The target is a LysM domain-containing protein from Dothideomycetes.

Target sequence: MAKFTTILLSFLAAAPALASPFPSYTLDSALSARQASNCTQYCSVSAGCACTVRPSDCTALYTVQADETCVSIAESFGNFTVTQLYKWNPDMGRTCFGLQAYVPICINTPWYTFTPPVQPAAGSHATPDETPVPLMPGITADCADFELVGAGTRVDALAAENGFTEADFAVWNGNATTAWADYWVCVKA

Starting minibinder sequence: QDAGVDITEEEAEEIMAEAREILEEAERRGKLVYTVDSAVAFMEELKERGRYSILLNFIRRQVALVQ

This is the structural model for those sequences.
Amino acid sequence: MAKFTTILLSFLAAAPALASPFPSYTLDSALSARQASNCTQYCSVSAGCACTVRPSDCTALYTVQADETCVSIAESFGNFTVTQLYKWNPDMGRTCFGLQAYVPICINTPWYTFTPPVQPAAGSHATPDETPVPLMPGITADCADFELVGAGTRVDALAAENGFTEADFAVWNGNATTAWADYWVCVKA
Amino acid sequence: QDAGVDITEEEAEEIMAEAREILEEAERRGKLVYTVDSAVAFMEELKERGRYSILLNFIRRQVALVQ
């Protein structure tokens, strides 16, 4: 958060003649008027306050650090998957875009039993019932088969492996032209 | 859990349309680590779940990228 805020402020100052800070009065007014008045946790000057949903019986909190991802957190603890982290913290979203630095997230409940989890490896497949997280943003709701992609995975290689076209990939995956490392992408719909 | 934030679906759609313009500007400035469409998809997810306080918080974070 602080890194983005600092960069934004510096960038706006560096380009005064060609940049507008806001596209319209309506958005600025709506954002100013709509801060949640009963939420005073996890506030910043630039983003306002966030009050996230957690299980009422959460027994352990972890405060997200700068530059962490859902994947890095799950790997670091080693006793839950990203899918389980999402189930505890649904405000982070199926894409994990709601994961926010310096905001506590739930990492345990009394009914959770640790079994040494095999974090899925790149190239693993999942079905919709397995609730893969994090998902390629804009992924089709009709997706029948998901593949976890590793660093450097090319769409043409996925297409050859799974028998689809690069145009199919774009249609299924939110008009994406690249597969995002550490994300589940749709490989059949 | 979204106590204190009460916007209509129409208002949310208007706010998100303007947020898309902000995201496009952030992308032009090289400040966006995601695509515009990916951020919009996340905002749609929040809207569908009725999580308007989190939606507005996310939008404010994007506004900060171009201020």

All structures and binding outcomes here are computational predictions, and none has been measured.

We begin with I to F at position 15, in the binder's first helix, which is predicted to bind worse. The isoleucine rests against target A30, while the phenylalanine variant cannot be placed reliably. The larger ring may fit poorly in this setting. The starting design remains the current lead.

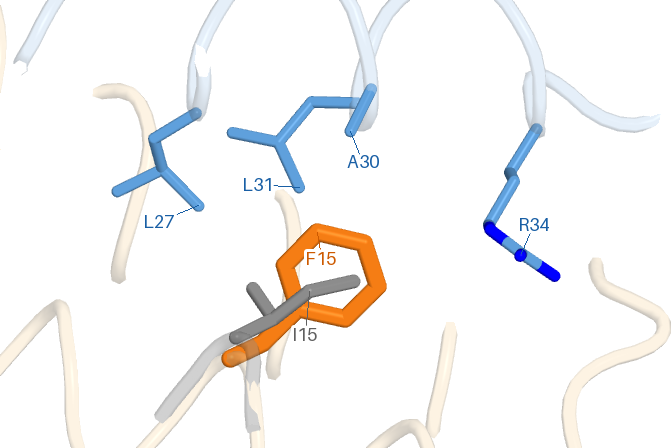
I to F at position 15, with the old side chain gray, the new one orange, and target L27, A30, L31 and R34 blue. These views use one predicted model apiece and draw its polar contacts as dashes; some don't hold up in repeat predictions, and the text doesn't count them.

Round two combines Y to V at position 34, L to V at 56, N to I at 57 and R to S at 60. Predicted binding is worse. In the lead, binder loop residue Y34 touches target F97. On the third helix, L56 meets target L31 and R34, while N57 and R60 hydrogen-bond to the target backbone at A47 and L31. The variant finds no clear pose, perhaps because it gives up both bulk and hydrogen bonding.

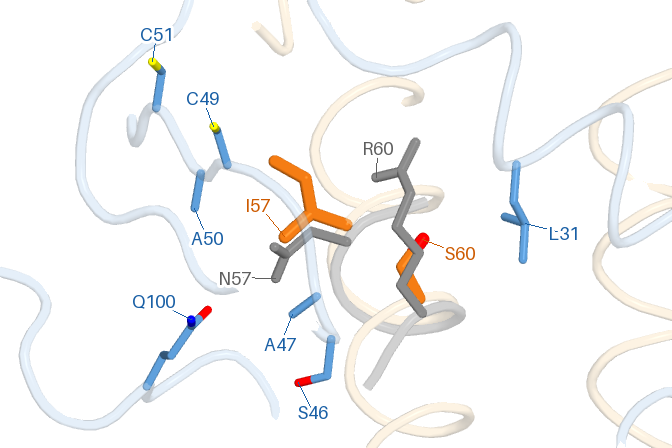
R to S at position 60 and N to I at 57, overlaid on the earlier pose near target L31, A47 and Q100.

Round three brings A to P at position 3, I to F at 15, V to A at 36 and F to Y at 42. This design is predicted to bind better and becomes the current lead. On the second helix, Y42 keeps the old ring's contacts with target G93, F97 and G98, adds M92, and hydrogen-bonds to the backbone of D91, presumably through its new hydroxyl. Binder F15 now reaches target L27, L31 and R34 as well as A30. Loop residue P3 only grazes the target, and A36, in the second helix, has no lasting contact.

The binder also shifts, bringing its A39 and F58 onto target F97 while its E18, R51 and N57 lose hydrogen bonds to the target backbone. The tyrosine is an appealing explanation, but no mutation is isolated here. Notice that F15, unfavorable alone, is carried forward in this company.

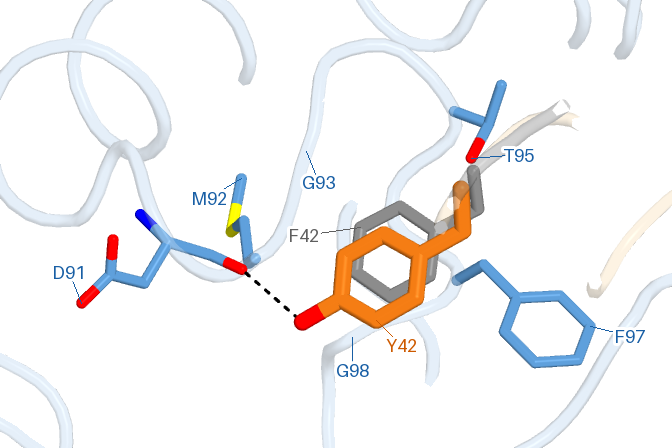
F to Y at position 42, with target D91, M92, G93, F97 and G98.

Next come Y to T at position 34, T to H at 35, A to W at 41 and R to N at 49. The variant is predicted to bind far worse, with no dependable pose. In the lead's second helix, little A41 sits against target P137, and R49 bonds to the backbone of target P90 and forms a salt bridge with D91. Tryptophan may crowd the proline, and asparagine lacks arginine's reach and charge. The binder's Y34 ring is gone too, so the causes are entangled.

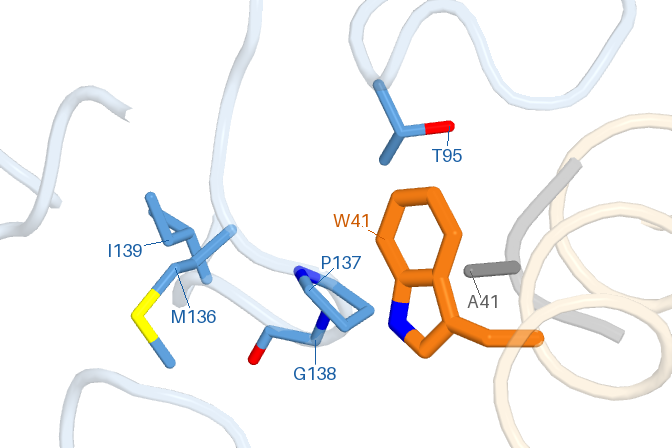
A to W at position 41, with target T95, M136, P137 and G138.

In round five, R to I at position 60 makes predicted binding worse. This third-helix arginine lies against target L31, and without it the pose is uncertain. A hydrophobic replacement might seem to suit a leucine neighbor, but the shorter, branched isoleucine may not reach as well.

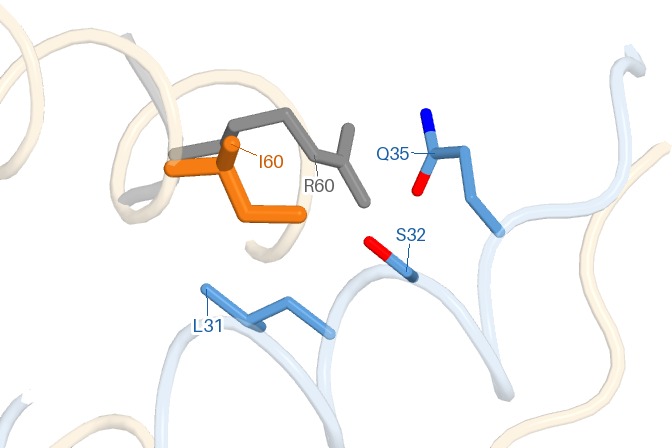
R to I at position 60, overlaid on the earlier pose near target L31, S32 and Q35.

With F to N at position 58, also in the third helix, the design is expected to bind far worse. The phenylalanine lies against target F97, and the asparagine variant has no convincing placement. A small polar group probably cannot replace that aromatic packing, and it may also weaken the binder's own core.

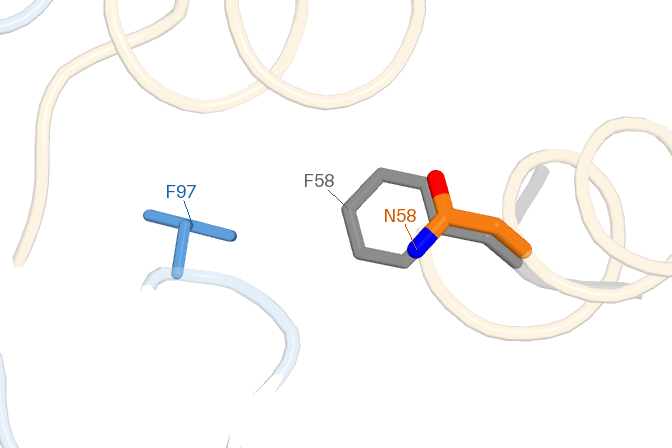
F to N at position 58, overlaid on the earlier pose beside target F97.

Round seven, V to F at position 33 in a binder loop, is predicted to bind worse. The pose moves, but neither side chain stays in touch with the target, so direct contacts do not explain the loss.

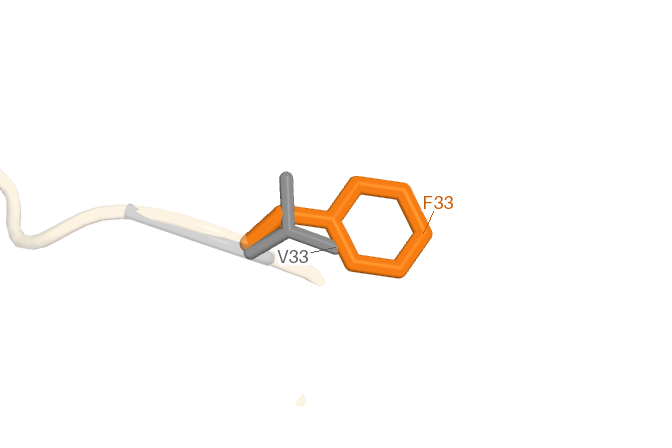
V to F at position 33, with the old binder overlaid on the new pose and no target residue nearby.

Pairing I to L at position 7 with L to F at 56 gives far worse predicted binding. Binder loop residue I7 touches target R34, and third-helix L56 touches target L31. Both replacements stay hydrophobic, yet no reliable pose emerges, suggesting that shape matters at one or both sites.

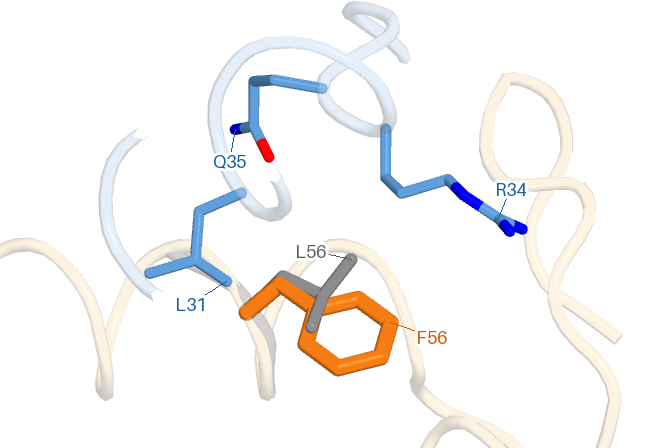
L to F at position 56, overlaid on the earlier pose near target L31, R34 and Q35.

Round nine joins T to I at position 35 with R to Y at 61, and is predicted to bind far worse. Binder T35 has no stable contact, but R61, on the third helix, hydrogen-bonds to target Q100 and the backbone of C49. The variant's placement is unresolved, and losing arginine's flexible hydrogen-bond donors is a plausible cause.

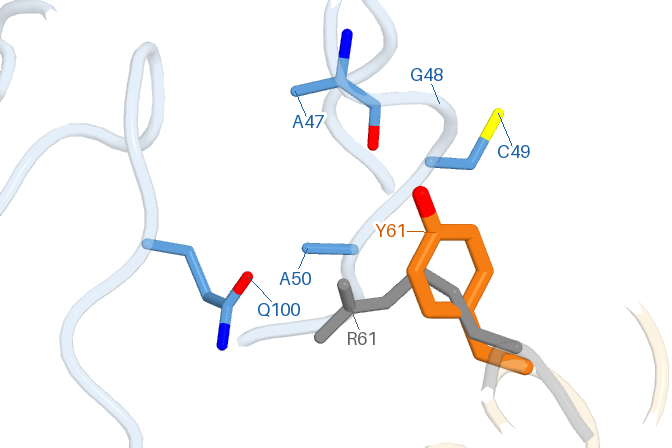
R to Y at position 61, overlaid on the earlier pose near target A47, C49 and Q100.

Now take S to A at position 38 and I to V at 54. The pair is predicted to bind better, and both enter the current lead. On the second helix, A38 keeps serine's contacts with target F97 and P137, nonpolar neighbors that may prefer a methyl group. On the third, position 54 trades target C39 and C51 for D91. Elsewhere, binder G4 gains a backbone hydrogen bond with target S37, and binder I22 and Q67 reach target S24. Either mutation could be responsible.

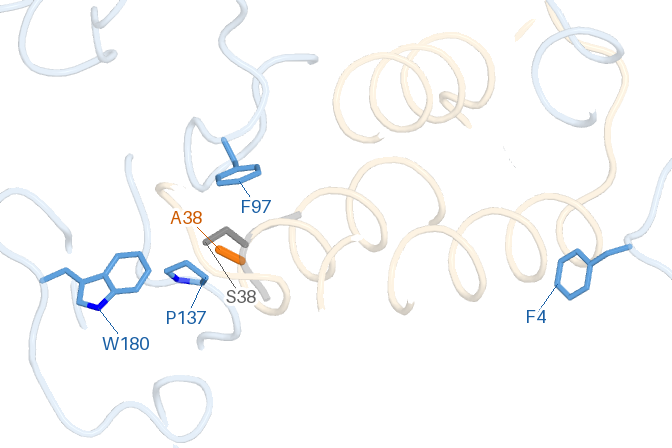
S to A at position 38, with target F4, F97, P137 and W180.

In round eleven, A to E at position 39, in the second helix, yields better predicted binding and is kept. The alanine rested on target F97, whereas the glutamate only brushes it. The binder repositions and its Y34 gains target W180, while its G4, I22 and F58 lose their contacts with target S37, S24 and F97, respectively. The benefit may come from the new aromatic pairing, since the glutamate shows no charge partner on the target.

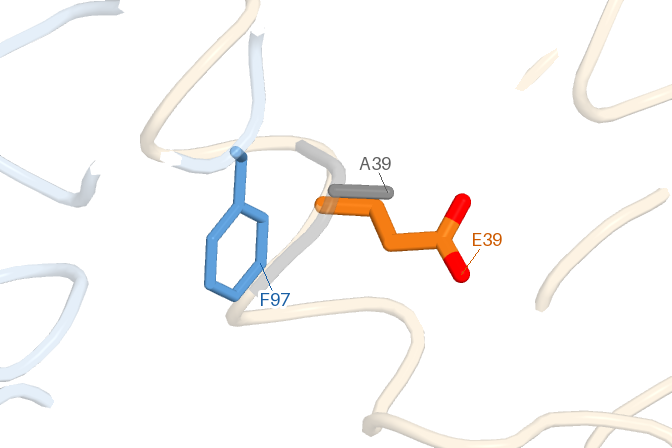
A to E at position 39, beside target F97.

Round twelve makes F to L at position 15 and R to Q at 51, and the prediction is far worse binding. By now binder F15 has no persistent target contact, while loop residue R51 bonds to the backbone of target C51 and forms a salt bridge with D91. Neutral glutamine cannot keep that charge pair, which may explain the lack of a clear pose, though the leucine could contribute.

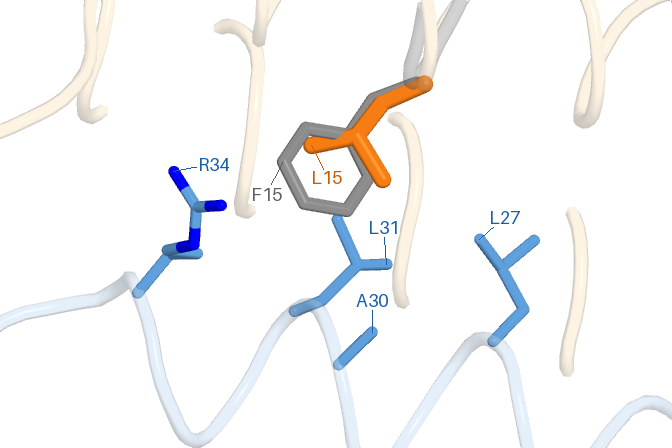
F to L at position 15, overlaid on the earlier pose near target L27, A30, L31 and R34.

Changing M to I at position 16, in the first helix, leaves a design expected to bind worse. Neither residue engages the target steadily, so the contacts offer no explanation.

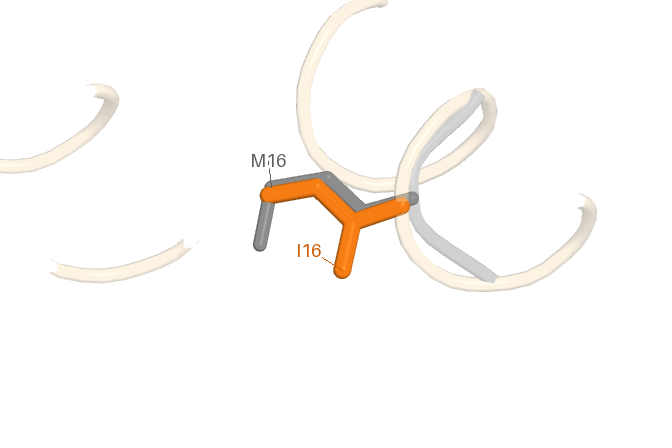
M to I at position 16, with the old binder overlaid on the new pose and no target residue nearby.

Round fourteen couples E to A at position 45 with V to L at 54. It is predicted to bind far worse. The lead's second-helix E45 lies along target G93 and R94 and hydrogen-bonds to the latter's backbone, while binder V54 meets target D91. The variant has no trustworthy pose. Alanine may forfeit that bond, and leucine may crowd the aspartate.

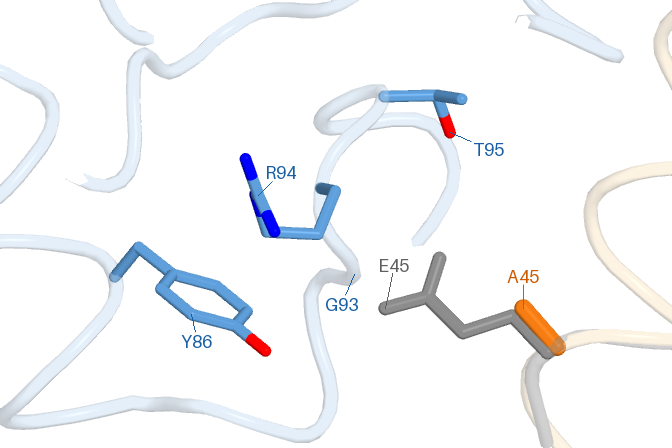
E to A at position 45, overlaid on the earlier pose near target Y86, G93, R94 and T95.

Round fifteen, E to R at position 14 with T to P at 35, is predicted to bind better and becomes the current lead. First-helix position 14 has no steady contact before or after. In the loop, proline settles against target W180, a contact threonine lacked. Proline rings often stack well on aromatic faces and can stiffen loops, although this mutation was not tested alone.

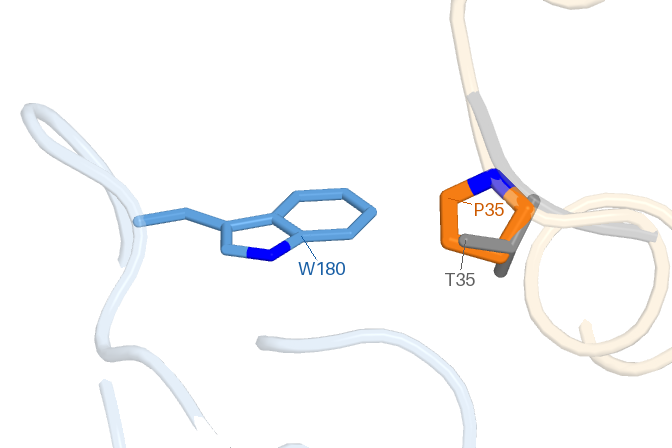
T to P at position 35 beside target W180, with the old binder overlaid on the new pose.

That design is the best overall, with a confidently modelled interface and far better predicted binding than the start.

Its sequence is: QDPGVDITEEEAERFMAEAREILEEAERRGKLVYPADAEVAYMEELKERGRYSVLLNFIRRQVALVQ

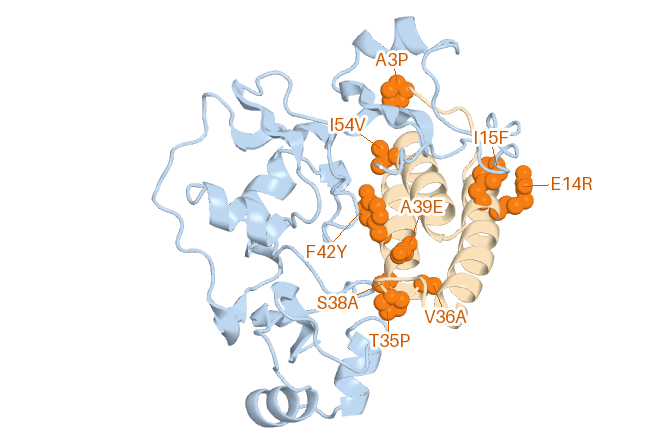
The whole final complex, with the target pale blue, the binder pale orange and side chains that differ from the start as orange spheres.

So what does this target want? The predictions favor close nonpolar packing around target F97, P137 and W180, supplied by small residues at binder positions 38 and 41, an aromatic ring at 34 and proline at 35. Along target P90 to R94, they favor polar groups with reach: tyrosine at 42 and glutamate at 45 for backbone hydrogen bonds, and arginines at 49 and 51 to pair with target D91.

On the binder's third helix, they favor keeping N57 and R60 for hydrogen bonds around target A47, and R61 beside target Q100. Hydrophobic binder residues at 15, 22, 56 and 59 end up covering target F22 and P23, though their partners vary between designs, making that patch less certain.

Many of these preferences rest on combined mutations. Single mutations support glutamate at 39 and keeping M16, V33, F58 and R60, so even binder residues without steady target contacts matter. The predictions argue against adding bulk at 33, 41 or 56, placing a small polar residue at 58, and stripping away the charged side chains that reach the target's backbone and D91.